Researcher: The target is a universal stress protein from Planococcaceae. Its site combines a strand's backbone, which needs hydrogen-bond partners, with greasy side chains and scattered charges. How can a minibinder satisfy them all?

Target: MYQHVLVAIDGSDHSKRAAQHAIQLVEGTPQAQVTIICAVDYGKSERESNRGLTSEQIAEAARDYLAPFEDIFHQAGVRVKSVIVHGAPGPAIVSHANEHPYDIVIIGSRGLNPVQEFVLGSVSHKVAKRVKVPVLVIK

Starting binder: MSEEEKEEELLLFWTNENGNRRVARFIANGKGVTLVGVYDVDKIYFDDEPLSEEERKFLKEQLELFKRVWERRR

Here is the predicted structure of the unmutated complex.
Amino acid sequence: MYQHVLVAIDGSDHSKRAAQHAIQLVEGTPQAQVTIICAVDYGKSERESNRGLTSEQIAEAARDYLAPFEDIFHQAGVRVKSVIVHGAPGPAIVSHANEHPYDIVIIGSRGLNPVQEFVLGSVSHKVAKRVKVPVLVIK
Amino acid sequence: MSEEEKEEELLLFWTNENGNRRVARFIANGKGVTLVGVYDVDKIYFDDEPLSEEERKFLKEQLELFKRVWERRR
Repeated sequence: MYQHVLVAIDGSDHSKRAAQHAIQLVEGTPQAQVTIICAVDYGKSERESNRGLTSEQIAEAARDYLAPFEDIFHQAGVRVKSVIVHGAPGPAIVSHANEHPYDIVIIGSRGLNPVQEFVLGSVSHKVAKRVKVPVLVIK
Repeated sequence: MSEEEKEEELLLFWTNENGNRRVARFIANGKGVTLVGVYDVDKIYFDDEPLSEEERKFLKEQLELFKRVWERRR
């Protein structure tokens, strides 16, 4: 049974399914902890915002994205905490996952082809390939 | 008409005892959860090598877990 689950969140419907899967995966394991992770790339956000958002505002927006996911876990009685990491999502999630004692990473992806790398999105591809623990990809 | 047959695809990536990154593809539908293929991520994407004893044990455990999860969603 998995006890330390990391769930990658990017705000998409795939992230919602990944979070729901994590809840079900740890059902029956009262001591399990879920960590939800969101990567923020300040360089990309700066260009999209046209200098309208500070780094503090970007971090608050990421927290706002995570709050509903925390509520879902809380309502299910699952221990949850949130982590925001900075940088390109693939590398940042991989580094965090490999530096902490998680036993599985759950990430959503669209349009998967399990035998062709170019079909996976770049983030899910890097996570699935480079994270040391098992990675469960949800469509 | 029969109920909508929801089909979910699960991909489990892991590193086996030899250090090779593998991917197992599971399909969950009205018949339950089935392991439909195992592949080597770092080679040709079509792999028909026999499963090792450690891999069989690991995937059997994952399959049973996914079956329980799927049954609770029904």

Modeller: The binder starts by pairing its first strand with target V135 and V137, while its helix lies against target Y2, Q24 and L25. Every structure and outcome here is a model's prediction, not an assay measurement. Each step is compared with the parent, the best design so far.

Researcher: Take the binder from R to Q at position 21, R to F at 25 and R to Y at 72.

Modeller: The calculation disfavors this and cannot place the binder reliably. In the parent, R21 hydrogen-bonds to the backbone of target A128, V131, K132 and V133, R25 grazes target P114, and R72 forms a salt bridge with target E27. Any of these swaps could be responsible.

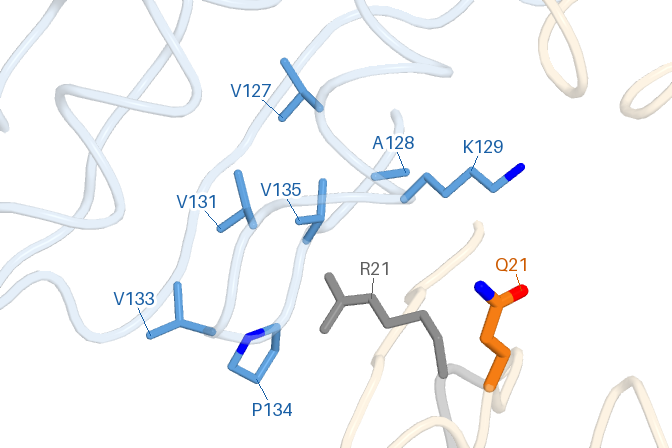
R to Q at position 21 near target A128, V131 and V133, with the old side chain gray, the new one orange and target residues blue. These views use one predicted model apiece and draw its polar contacts as dashes; some don't hold up in repeat predictions, and the text doesn't count them.

Researcher: What about F to L at position 58?

Modeller: Disfavored, with no dependable binding geometry. F58, on the binder's helix, rests against target P134. Aromatic rings sit well on proline, and the smaller leucine probably covers it less effectively.

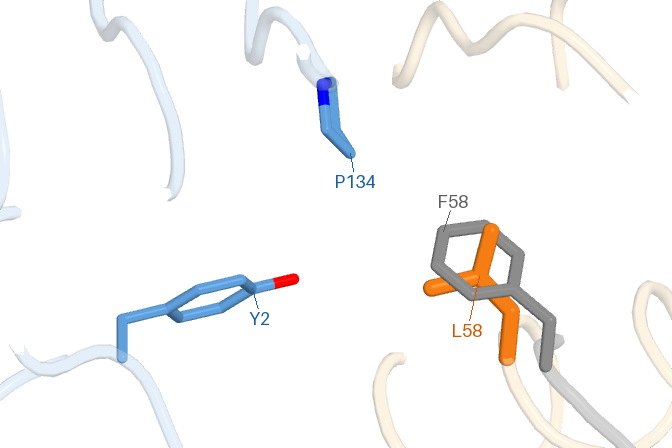
F to L at position 58, beside target Y2 and P134.

Researcher: And R to F at position 21?

Modeller: That is disfavored too, and the complex becomes uncertain. Arginine reaches from the binder's second strand to donate hydrogen bonds to the target backbone, which a phenyl ring cannot do.

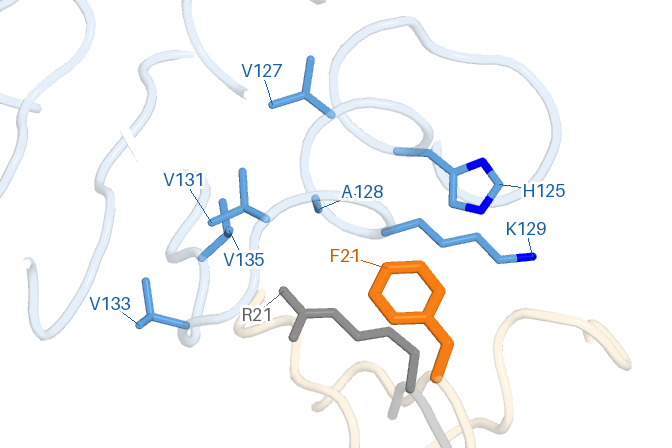
R to F at position 21, near target A128, V131 and V133.

Researcher: R to I at position 21?

Modeller: The calculation disfavors it and finds no convincing arrangement. Isoleucine is short and nonpolar, so it presumably leaves the same backbone oxygens without a partner.

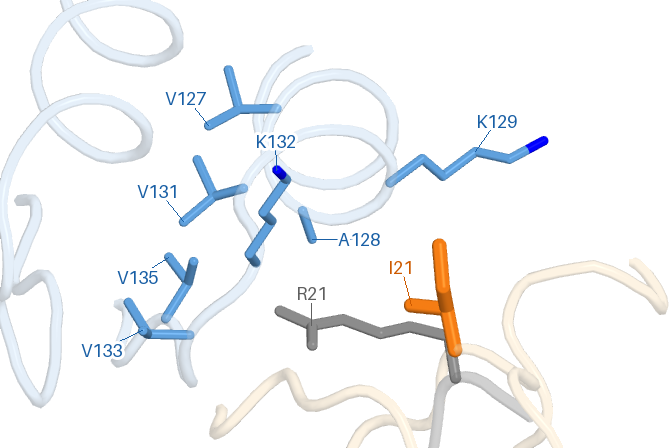
R to I at position 21, with target A128, K132 and V133.

Researcher: Consider E to D at position 8, L to R at 11 and R to Q at 21.

Modeller: The set is disfavored, and its placement is unclear. Binder E8 only brushes target H21, but L11 touches target L112 and pairs with the V137 backbone. Putting charge there may hurt, though the loss of R21 could also explain the result.

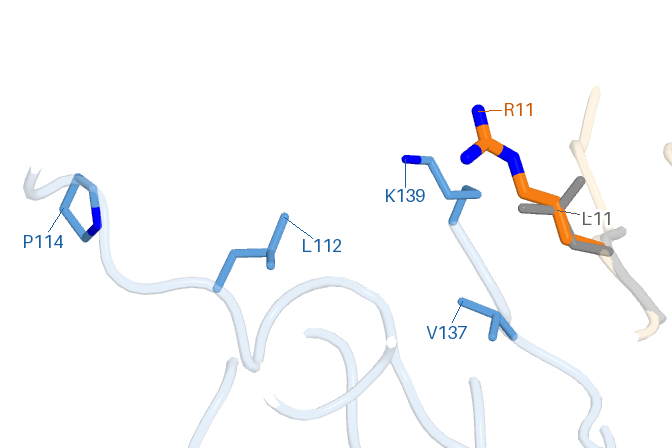
L to R at position 11, near target L112, V137 and K139.

Researcher: What does L to E at position 10 do?

Modeller: It is disfavored, leaving no trustworthy model of the complex. Binder L10 makes only light contact with target H21, L136, V137 and I138, but that neighborhood is mostly greasy, and a carboxylate there probably pays for losing water.

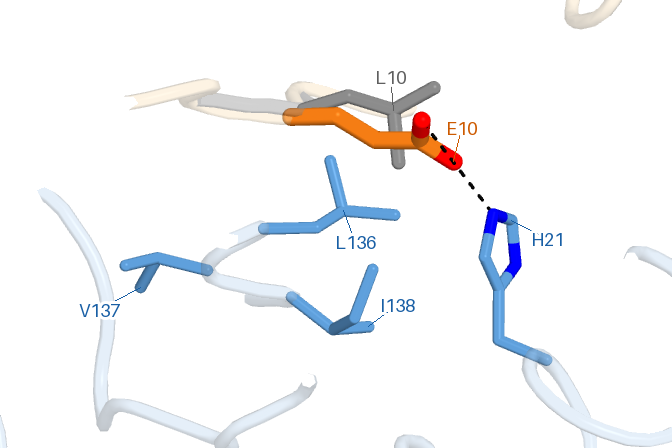
L to E at position 10, among target H21, L136 and I138.

Researcher: K to E at position 60?

Modeller: The calculation favors it, so E60 joins the parent. Neither residue at this helix position keeps a steady hold on the target, so the contacts do not explain the gain.

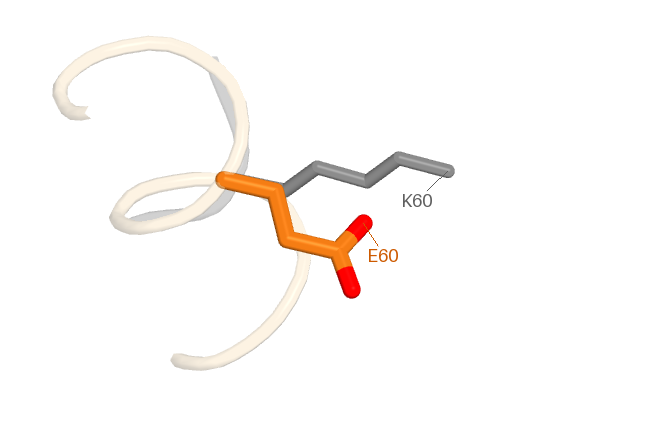
K to E at position 60, with no target residue close enough to draw.

Researcher: Try L to F at position 12, T to S at 15 and L to A at 65.

Modeller: Together they are disfavored. Binder F12 adds target P134 to the L136 contact, and S15, like threonine, just skims target K132. A65 touches target M1 but gives up Y2 and L25. Binder F58 also leaves P134, and F66 leaves L25, suggesting that the helix sits less snugly.

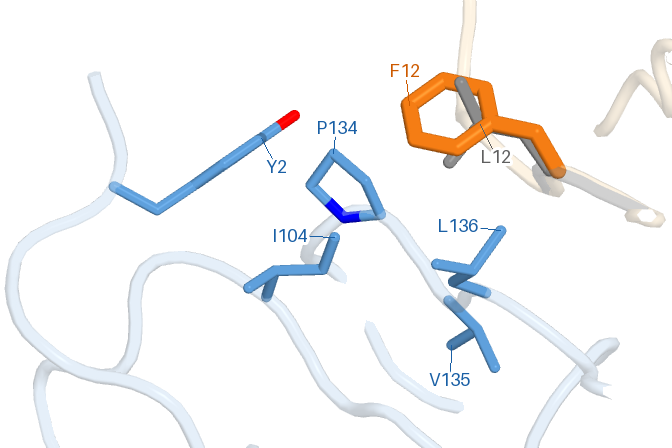
L to F at position 12, beside target P134 and L136.

Researcher: How about W to K at position 14, F to M at 66 and V to M at 69?

Modeller: Strongly disfavored, and the binder has no reliable position. In the parent, W14 covers target P134, F66 meets target L25 and L136, and V69 meets target Q24 and L25. Flexible chains may fill these spaces poorly, but the effects cannot be separated.

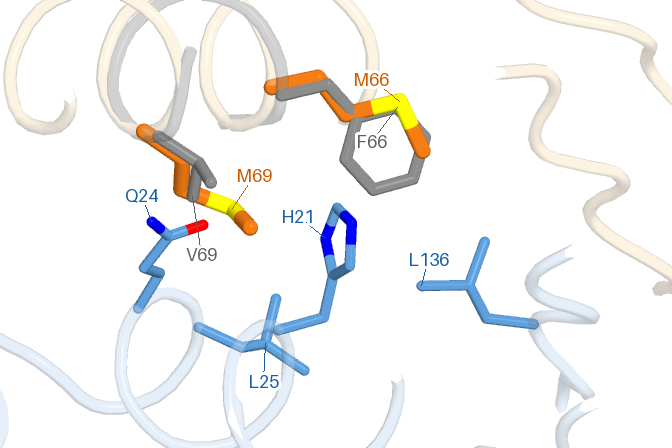
V to M at position 69 and F to M at 66, near target Q24, L25 and L136.

Researcher: Q to N at position 62, W to Y at 70 and R to K at 72?

Modeller: This combination is favored by the calculation and becomes the parent. N62 preserves the hydrogen bond and contact with target Y2. Y70 reaches target H21, where tryptophan had no lasting contact, and K72 retains the salt bridge to target E27. Binder E61 now touches target M1, and R73 hydrogen-bonds to target Q24. The helix may fit better, though no single swap can claim the credit.

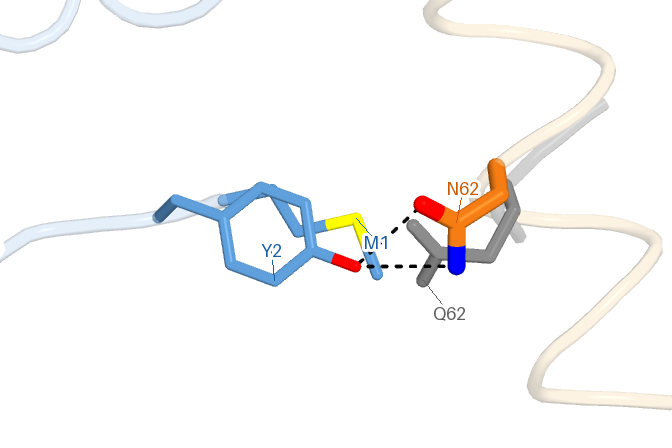
Q to N at position 62, next to target M1 and Y2.

Researcher: What happens with F to W at position 13?

Modeller: The calculation is essentially indifferent, so F13 stays. Tryptophan keeps the backbone bond to target V135 and the contact with A128, while trading V137 for L120 and K129. The larger ring seems to fit without adding any advantage.

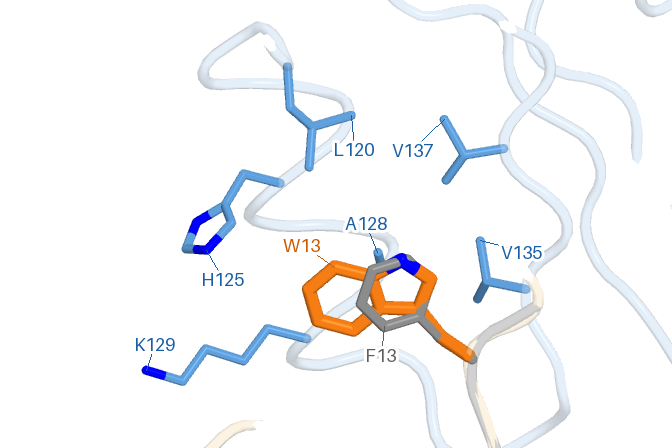
F to W at position 13, among target L120, A128, K129 and V137.

Researcher: Take F to L at position 58, E to D at 61 and L to R at 65.

Modeller: These are heavily disfavored, with no credible docking. The parent's E61 touches target M1, and L65 nestles among target M1, Y2 and L25, a likely poor home for a charge. The leucine at 58 was already disfavored alone.

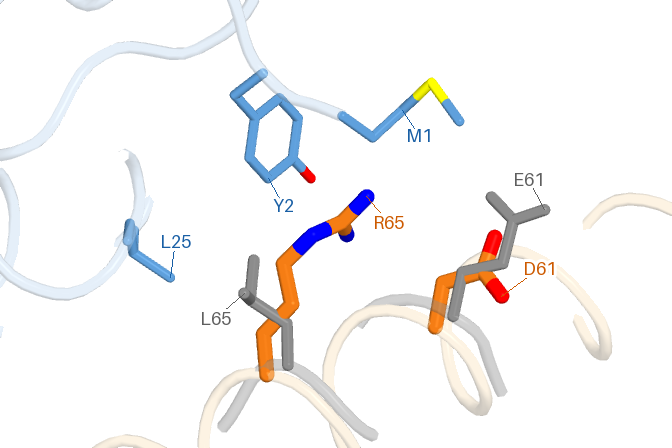
L to R at position 65 and E to D at 61, near target M1, Y2 and L25.

Researcher: R to A at position 21, R to M at 25 and E to L at 61?

Modeller: The calculation disfavors them by a wide margin. Binder M25 gains a contact with target P134's distant neighbor in sequence, P114, and L61 still touches target M1, but A21 loses all of arginine's backbone hydrogen bonds. Given the single swaps at 21, that loss is the likeliest cause.

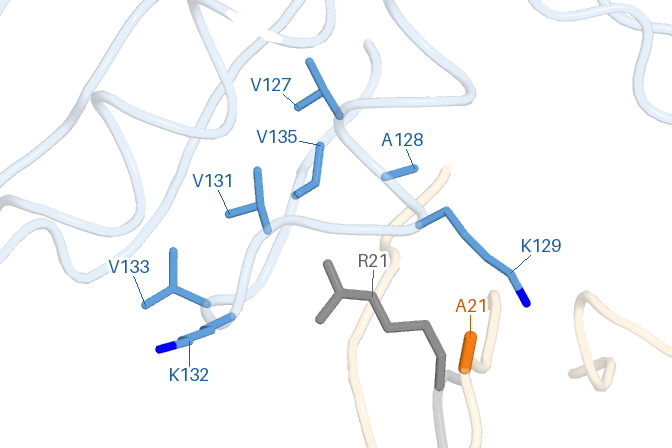
R to A at position 21, facing target A128, V131 and V133.

Researcher: And E to L at position 8, N to F at 62 and F to M at 66?

Modeller: Strongly disfavored. Binder L8 drops a faint contact with target R17. F62 abandons target Y2 for L136, while M66 loses L136 and keeps L25. Binder Y70 gains a hydrogen bond to target H21, but R73 loses its bond to Q24. Giving up these polar links may outweigh the new contacts.

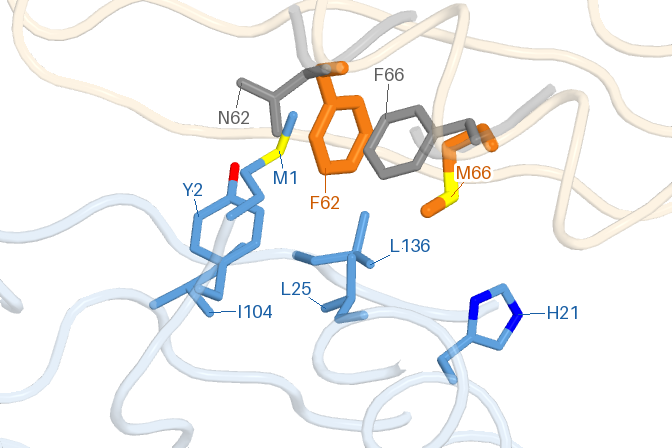
N to F at position 62 and F to M at 66, around target Y2, L25 and L136.

Researcher: What about V to F at position 41, I to K at 44 and Y to F at 45?

Modeller: The calculation favors these loop swaps, and they carry forward. Valine touched target K129, and F41 spans both H125 and K129. K44 newly brushes target Q116 and E117, while position 45 still has no stable contact. Binder L11, V23 and Y39 now gather around target F118, although W14 leaves target P134. More buried nonpolar surface plausibly explains the group's gain.

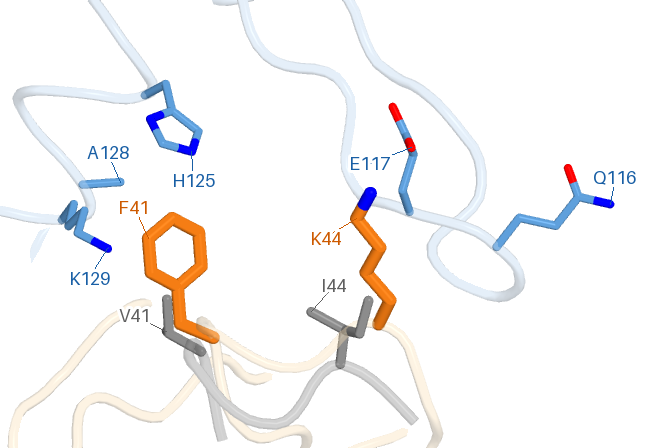
V to F at position 41 and I to K at 44, near target Q116, E117, H125 and K129.

Researcher: F to D at position 13, R to K at 21 and N to V at 62?

Modeller: They are sharply disfavored. D13 keeps the strand pairing and adds a hydrogen bond to the target V135 backbone, but loses V137 and brings charge into a nonpolar spot. K21 touches target K129 and bonds to A128 and V131, yet misses V133. V62 loses the hydrogen bond to target Y2. Binder F41 gains target A128, while K72 loosens against E27 and R73 loses its Q24 bond. Each swap could contribute.

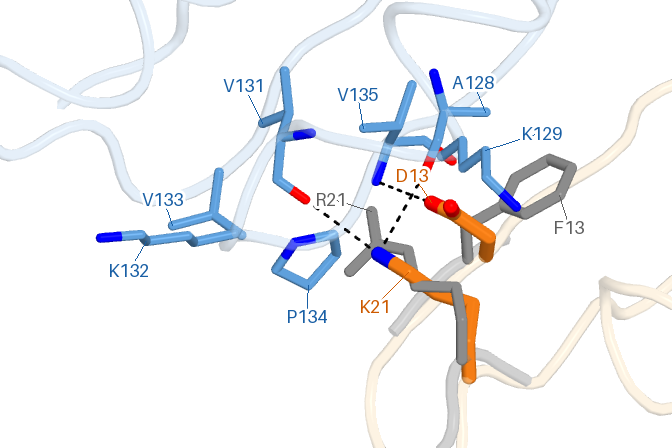
F to D at position 13 and R to K at 21, near target A128, V131, V133 and V135.

Researcher: Which design comes out best, and what does this target want?

Modeller: The best carries E60, N62, Y70, K72, F41, K44 and F45. The calculation favors it greatly over the start and predicts its interface with confidence.

Final binder: MSEEEKEEELLLFWTNENGNRRVARFIANGKGVTLVGVYDFDKKFFDDEPLSEEERKFLEENLELFKRVYEKRR

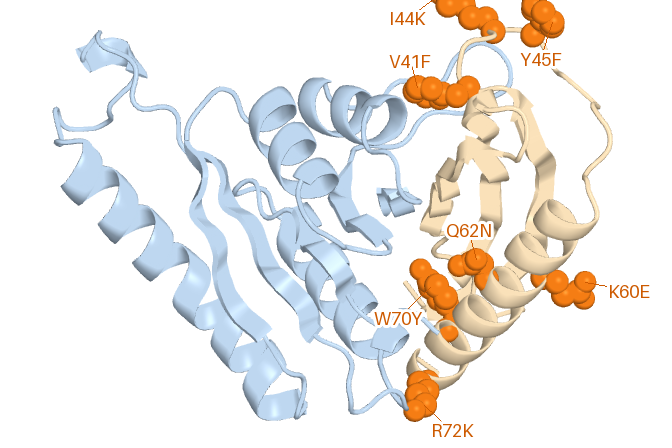
The final complex, with the target pale blue, the binder pale orange and side chains that differ from the start as orange spheres.

The predictions favor a binder strand paired with target V135, V137 and K139, with nonpolar side chains at binder positions 10 to 13 and an aromatic ring at 13. They favor arginine at 21 for the backbone around target A128 to V133, and phenylalanine at 58 for target P134.

With less certainty, since the swaps came in groups, they favor a small polar side chain at 62 for target Y2, hydrophobic residues at 65, 66 and 69 around target L25, and rings at 70 and 41 for target H21 and H125. At the edges, binder E8, E9, D42 and K72 form modelled salt bridges with target R17, K139, K129 and E27. The predictions argue against replacing R21, shrinking F58, or putting charge into the greasy contacts.